The target is a type II toxin-antitoxin system toxin of the PemK/MazF family from Imperialibacter, possibly a single domain of that protein.

Target sequence: MISVRKGDIVRIDFPFSDGIGTKPRPALVISNEAIHKTGDVSVVQISSKEKSDSLSLPINDADLTKALPLKSYIRIHKIFVVESEMISDVLSSLNPEKYRVVADRITQLIR

Starting minibinder sequence: DDENETDEELDRRARRYLRRLLGLRGFEIAKKNPVVKKFRSAYAFYFMTEPDDPDKERAKKDLREAIREFKEWLKRHQ

Computed backbone of the complex, before any changes:
């Protein structure tokens, strides 16, 4: 079982419907312990493609504890809940300043 | 035929079933059921997969299957 925190960039392994293998996807954790105690984690999509819809925040190397292999973007409207057991790895983390920027942008969308 | 369903129609249908799930009495118990877990997983994967991703067609197939099973589960559990 992998422990995660707000700002972690994680790998989520989605099982195929036939039960053979998984489909890995990166995502940003935005939930705290109150949510994690339920067995769920709230995440935001990370993509290697920038969209022209102004809903993508770039991730720069300075924002990260470890570099990611591809230039990556946070899709701030793509918010999901997944089971914590589907998280297989912590790939990196956002520094606190970058996390705050992301959280503020997400908050602006729901006000 | 469901095979002629547009992506927008599938999106709308998937969101309708998510609303059904979130509105269940006893949601915290239901979320432990394998059928519900499969739907939640397929839902997240589908919406996290970009339209031009090679995995998108698989994501649609898995989501349709999960919805079918969840629909049958709902009939039995009202």
């Amino acid at each position: 079982m992998i422990s995660v925190r707000k700002g972690d960039i994680v790998r989520i392994d989605f099982p195929f419907s036939d039960g053979i293998g998984t489909k890995p996807r990166p995502a940003l954790v935005i939930s705290n312990e109150a949510i994690h105690k339920t067995g769920d984690v709230s995440v935001v999509q990370i993509s290697s493609k920038e969209k022209s819809d102004s809903l993508s925040l770039p991730i720069n190397d300075a924002d990260l504890t470890k570099a990611l292999p591809l230039k990556s973007y946070i899709r701030i409207h793509k918010i999901f809940v997944v089971e914590s057991e589907m998280i297989s790895d912590v790939l990196s983390s956002l520094n606190p300043e970058k996390y705050r920027v992301v959280a503020d942008r997400i908050t602006q969308l729901i006000r | 035929d469901d095979e002629n369903e547009t992506d927008e129609e599938l999106d709308r249908r998937a969101r309708r079933y998510l609303r059904r799930l979130l509105g269940l009495r006893g949601f915290e118990i239901a979320k432990k059921n394998p059928v519900v877990k499969k739907f939640r997983s397929a839902y997240a994967f589908y919406f996290m997969t970009e339209p031009d991703d090679p995995d998108k067609e698989r994501a649609k197939k898995d989501l349709r299957e999960a919805i079918r099973e969840f629909k049958e589960w709902l009939k039995r559990h009202q």

All structures and binding effects here are model predictions, and experiments might show otherwise.

The first variant combines three replacements in the binder: D to E at position 11, S to R at position 41 and F to Y at position 47. D11, in helix 1, has no steady contact with the target. In helix 3, S41 rests against target M86, while F47 lies on target F80 and hydrogen bonds through its backbone to K78. The variant's predicted affinity rises above that of the starting design, and it becomes the template, the best design so far and the basis for further replacements.

E11 remains out of contact. R41 lies against target P15 and M86 and forms salt bridges with E83 and E85, although binder K37 stops packing against E83. Y47 keeps the old contacts and also leans on K78. A long cationic side chain plausibly suits the acidic patch, but this variant alone cannot apportion the credit.

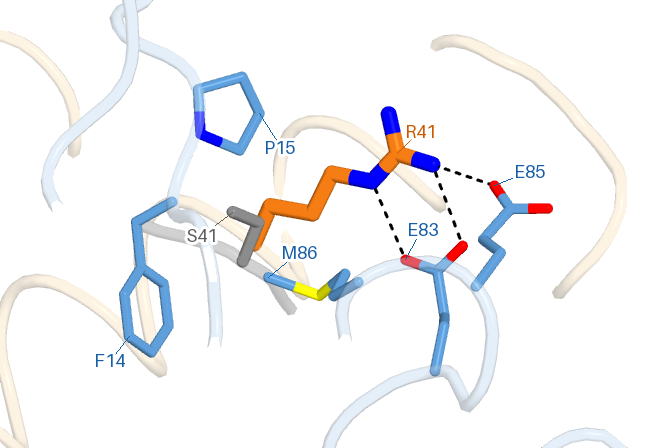
S to R at position 41 near target P15, E83, E85 and M86, with the old side chain gray, the new one orange and target residues blue. Here and below, any dashes link polar atoms that lie close in one sampled model; a bond that most other predictions lack is treated as absent in the text.

In helix 2, K to Y at position 31 replaces a lysine that hydrogen bonds to the backbone of target T38 and pairs with D40. It would seem from the model that this leaves affinity far lower, and the template stays. Y31 hydrogen bonds to D40, but the charge pairing and the T38 bond are gone, as is a salt bridge from binder K37 to target E85. A neutral hydroxyl is probably a poor substitute for a positive charge beside this aspartate.

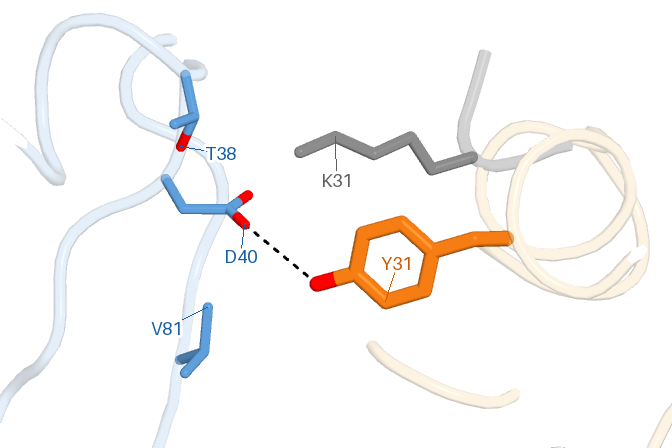
K to Y at position 31, with target T38, D40 and V81.

F to R at position 45 exchanges a helix 3 ring that sits against target F14, F16 and K23. Predicted binding trails that of the template, and the replacement is dropped. R45 still touches the phenylalanines and hydrogen bonds to the backbone of target P15, but loses K23. Among other shifts, binder R41 leaves P15 and binder E65 releases target S17. An aromatic ring likely fits this greasy surface better than a charged group does, especially with a target lysine nearby.

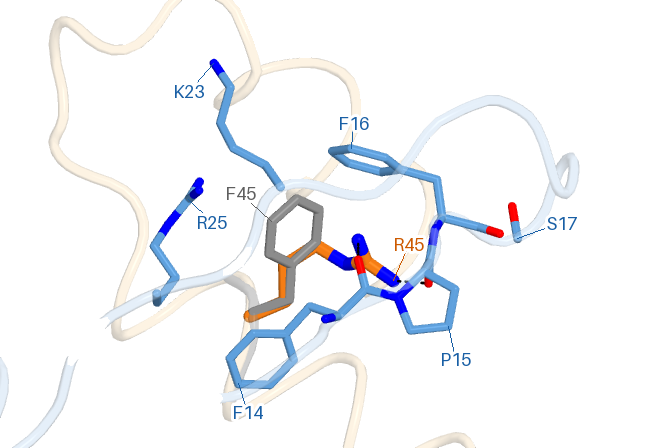
F to R at position 45, with target F14, P15, F16 and K23.

R to K at position 41 alters the side chain that spans target P15, M86, E83 and E85. Modeling suggests that the binder loses a great deal of affinity, so arginine is retained. K41 touches the same residues and forms the same salt bridges, which leaves the loss unexplained by contacts. One possibility is that arginine's broad, flat guanidinium group engages neighboring carboxylates better than lysine's compact ammonium group.

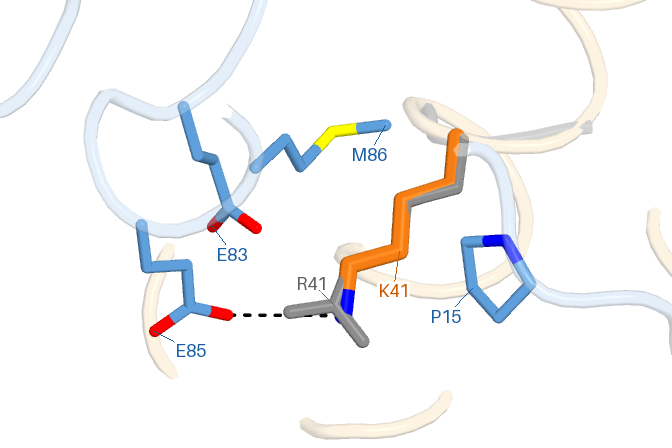
R to K at position 41, with target P15, E83, E85 and M86.

R to M at position 41 puts a long, uncharged side chain in place of the same arginine and its salt bridges. Affinity probably sinks far below that of the template, which is kept. The model cannot place this variant on the target with confidence, so no new contacts can be described. Together with the lysine result, this suggests that neither length nor charge alone is enough here.

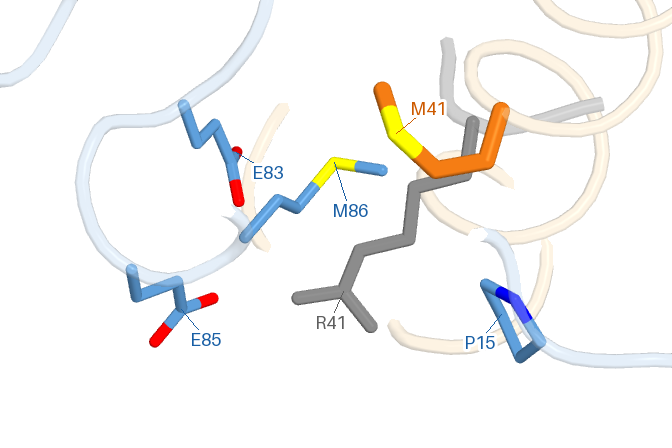
R to M at position 41, with target P15, E83, E85 and M86.

M to A at position 48 shortens a helix 3 residue that touches target F14, R25 and F80 and hydrogen bonds through its backbone to Q45. The replacement appears to leave affinity higher in the model, and this variant becomes the template. A48 gives up R25 but keeps the other contacts, and binder R41 now also packs against target E83. A methyl group may be all this site needs, letting the helix settle against the target without having to accommodate a flexible methionine.

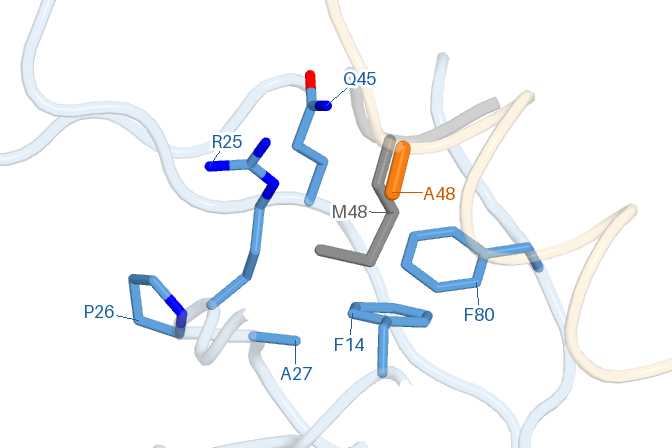
M to A at position 48, with target F14, R25, Q45 and F80.

K to R at position 37, also in helix 3, changes a lysine that forms salt bridges with target E83 and E85. Computed binding falls short of the template's, so lysine stays. R37 makes the same salt bridges, but binder R41 no longer packs against E83. A second bulky guanidinium group may crowd the first at these shared glutamates. The preference for arginine at position 41 evidently does not extend to its neighbor one helical turn away.

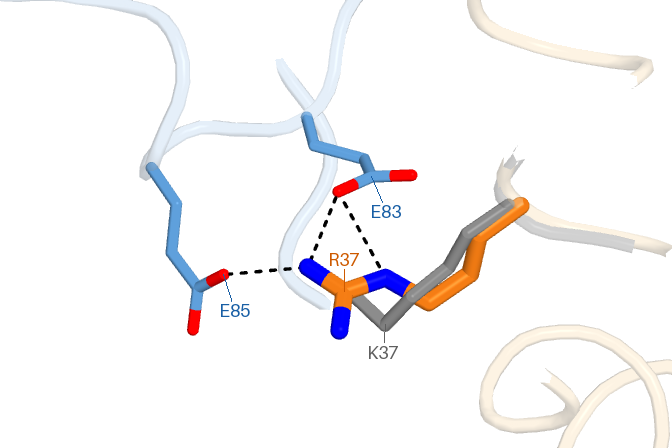
K to R at position 37, with target E83 and E85.

Y to F at position 47 removes the hydroxyl from a residue that lies on target K78 and F80 and makes a backbone hydrogen bond to K78. The binder is predicted to lose much of its affinity, and the template is unchanged. F47 only grazes K78. The hydroxyl may help seat the ring at this partly polar site. Because this reverses one of the first variant's replacements in isolation, it suggests that tyrosine contributed to that gain.

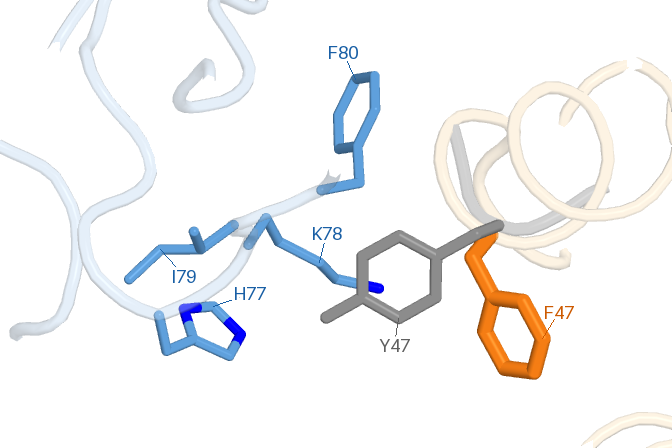
Y to F at position 47, with target H77, K78, I79 and F80.

D to P at position 52, in the loop after helix 3, replaces an aspartate paired with target K49. Affinity probably stays level with that of the template, and proline is not adopted. P52 has no lasting target contact, and the loop's other contacts shift: binder T49 engages target R25, while binder E50 loses its hydrogen bond to Q45 and packs against K78. Either these changes offset one another or the K49 salt bridge is worth little.

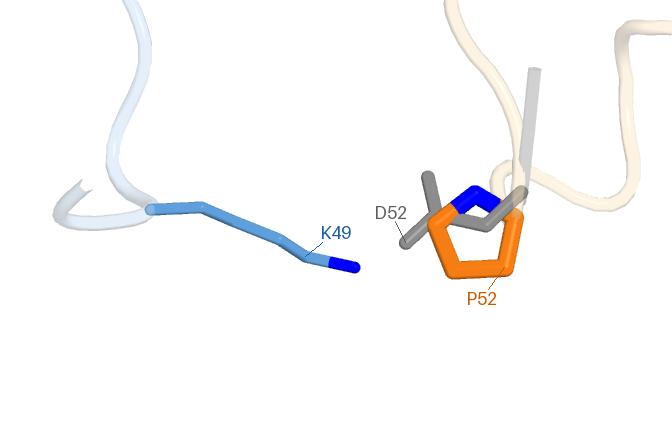
D to P at position 52, with target K49.

In helix 4, D to S at position 62 changes a residue that sits against target S17 and hydrogen bonds to its side chain and backbone. It would seem that this leaves predicted affinity lower, and aspartate is kept. S62 makes the same kinds of contact, so these do not account for the difference. A charged carboxylate may simply accept stronger hydrogen bonds than a serine hydroxyl.

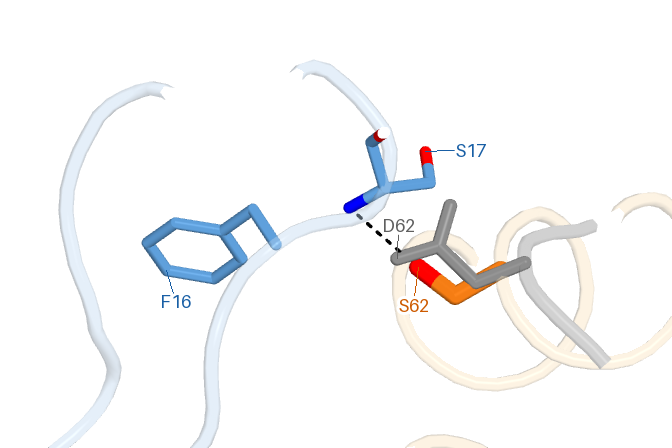
D to S at position 62, with target F16 and S17.

R to L at position 64 concerns a helix 4 residue with no steady target contact. Modeled binding resembles that of the template, which remains in place. L64 is likewise out of contact, so the lost charge and added nonpolar surface presumably go unfelt at the interface.

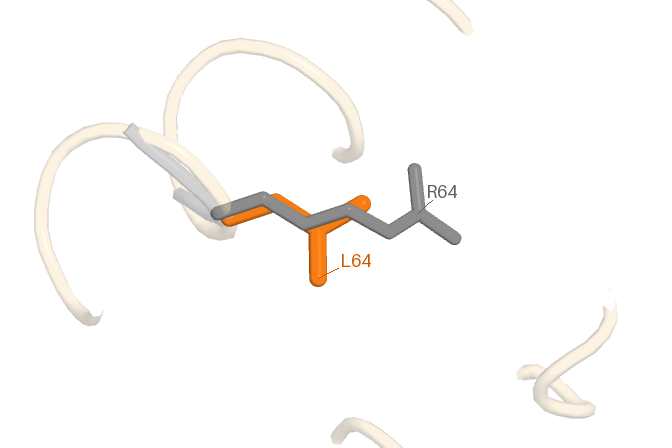
R to L at position 64, with no target residue close enough to be drawn.

E to A at position 50 trims a loop residue that hydrogen bonds to target Q45 and forms a salt bridge with K51. Modeling suggests that the binder loses affinity, and glutamate is retained. A50 makes no persistent contact with the target. The glutamate probably supplies both the reach and the negative charge that this lysine-rich region calls for.

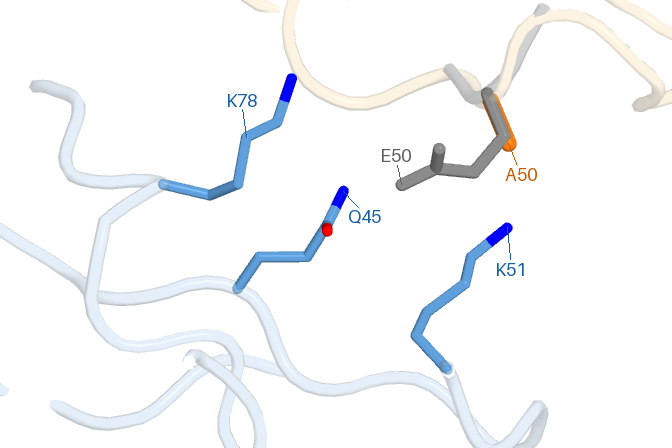
E to A at position 50, with target Q45, K51 and K78.

A to F at position 48 puts a ring where a methyl group meets target F14 and F80 and the backbone bonds to Q45. The variant's affinity probably drops below that of the template, so alanine stays. F48 keeps those contacts and also presses on target V43, Q45 and K78, while binder Y43 and A44 come to touch F80. More contact need not mean a better fit. With methionine and phenylalanine both behind alanine, the likely explanation is that bulk here hinders the seating of the helix.

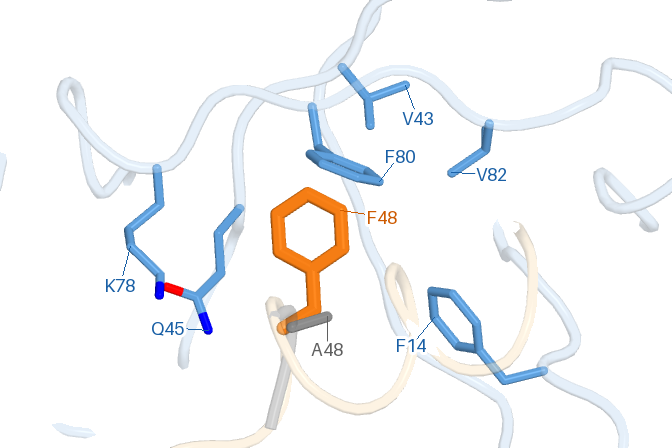
A to F at position 48, with target F14, V43, Q45, K78 and F80.

Another variant combines E to R at position 28, A to N at position 44 and T to Y at position 49. E28, in helix 2, just brushes target T38; A44, in helix 3, rests on F14; and T49, in the loop, skims R25. Predicted binding lags far behind that of the template, and none of the three is carried forward.

R28 has no stable contact, N44 trades F14 for F80 and a hydrogen bond to the backbone of V81, and Y49 scarcely meets Q45 and K78. New contacts appear elsewhere, including salt bridges from binder E50 to target R75 and from binder D62 to target K23. However, binder K31, K37 and R40 lose their links to target T38, E83 and D40, respectively. Such widespread change suggests that the binder has shifted on the target, though no single replacement can be blamed.

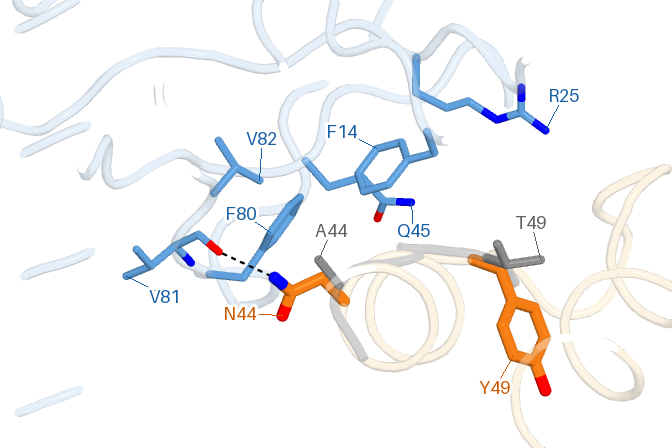
A to N at position 44 and T to Y at position 49, with target F14, R25, Q45, F80 and V81.

L to E at position 22 introduces a charge in helix 1, at a residue with no steady target contact. In the model this appears to leave affinity higher, and the variant becomes the template. E22 does not touch the target either, though binder T49 gains a hydrogen bond to target R25. The contacts offer no direct explanation, and any effect through the binder's shape or overall charge is conjecture.

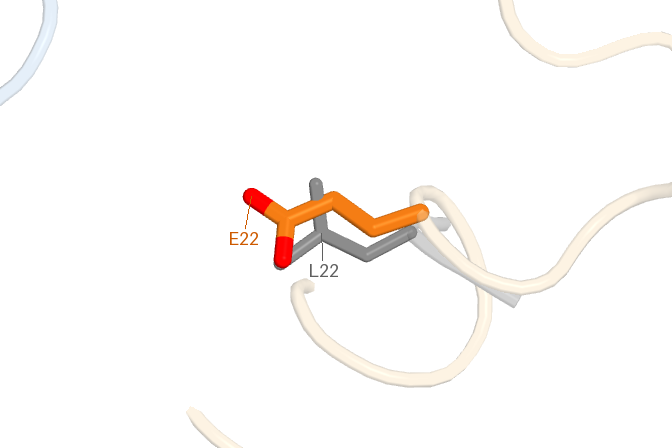
L to E at position 22, with no target residue close enough to be drawn.

Y to F at position 47 recurs in this template, where the tyrosine hydrogen bonds to the backbone of target H77 in addition to its contacts with K78 and F80. Computed binding trails that of the template, so tyrosine remains. This time F47 stays seated on K78 and F80, keeps its backbone hydrogen bond and also touches I79, but the H77 bond is lost. The smaller penalty fits a better seated ring, and both comparisons point to a useful role for the hydroxyl.

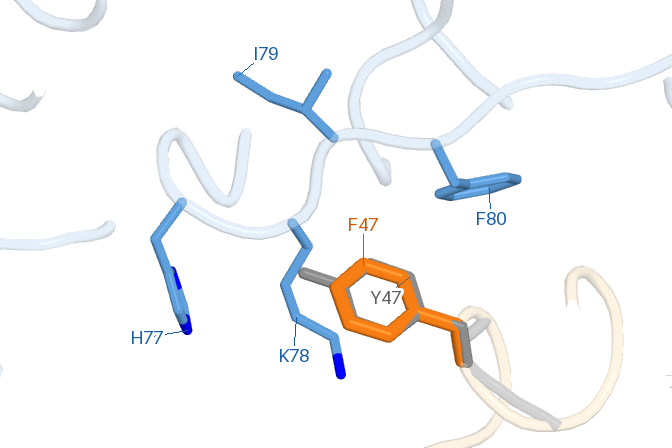
Y to F at position 47, with target H77, K78, I79 and F80.

D to N at position 52 neutralizes the loop residue that pairs with target K49 while roughly preserving its shape. Modeling suggests that the binder retains its affinity, and the template is unchanged. N52 holds no steady contact, implying that the salt bridge adds little, as is common for ion pairs exposed to water.

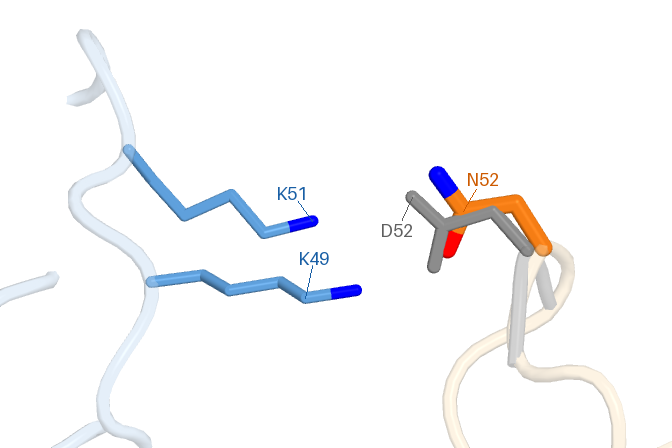
D to N at position 52, with target K49 and K51.

D to I at position 52 exchanges the same partner of target K49 for a branched, nonpolar residue. Affinity probably stays level, and the template again stands. I52 also stays off the target. Proline, asparagine and isoleucine all give up the salt bridge without evident cost, so this position seems indifferent to side chain chemistry.

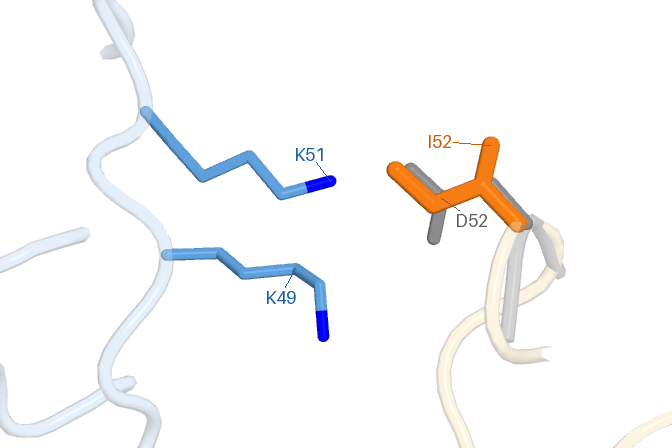
D to I at position 52, with target K49 and K51.

The best design overall carries D to E at position 11, L to E at position 22, S to R at position 41, F to Y at position 47 and M to A at position 48. Its interface is modeled with confidence, and its predicted binding is far stronger than that of the starting design.

Final minibinder sequence: DDENETDEELERRARRYLRRLEGLRGFEIAKKNPVVKKFRRAYAFYYATEPDDPDKERAKKDLREAIREFKEWLKRHQ

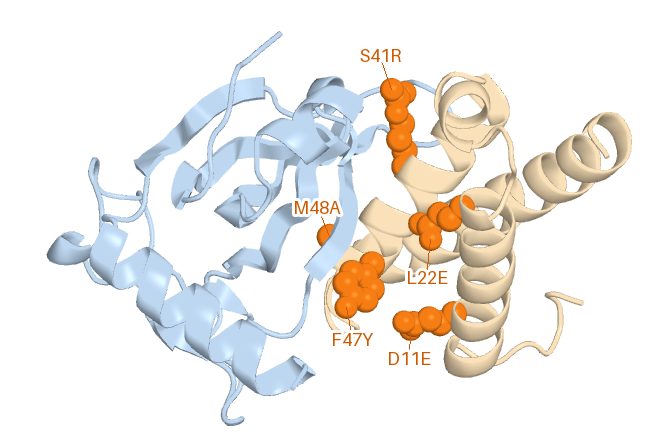
The whole final complex, with the target pale blue, the binder pale orange and the side chains that differ from the start as orange spheres.

For this target, the predictions favor a helix laid across the aromatic surface of F14, F16 and F80, flanked by well matched polar groups. On that helix, they favor phenylalanine at binder position 45, tyrosine at 47 beside target H77 and K78, and a small alanine at 48. The target's acidic residues are best met by arginine at 41 and lysine at 37, facing E83 and E85, and by lysine at 31, facing D40. Glutamate at binder position 50 suits target Q45 and K51, and aspartate at 62 suits target S17. Glutamate at 22 is also favored for reasons that remain unclear, while positions 52 and 64 tolerate the changes tried.

The predictions argue against bulk at binder position 48, arginine at 45, loss of the hydroxyl at 47, and loss of charge at 31, 41, 50 or 62. They also warn against treating lysine and arginine as interchangeable at 37 and 41, even when the salt bridges look the same.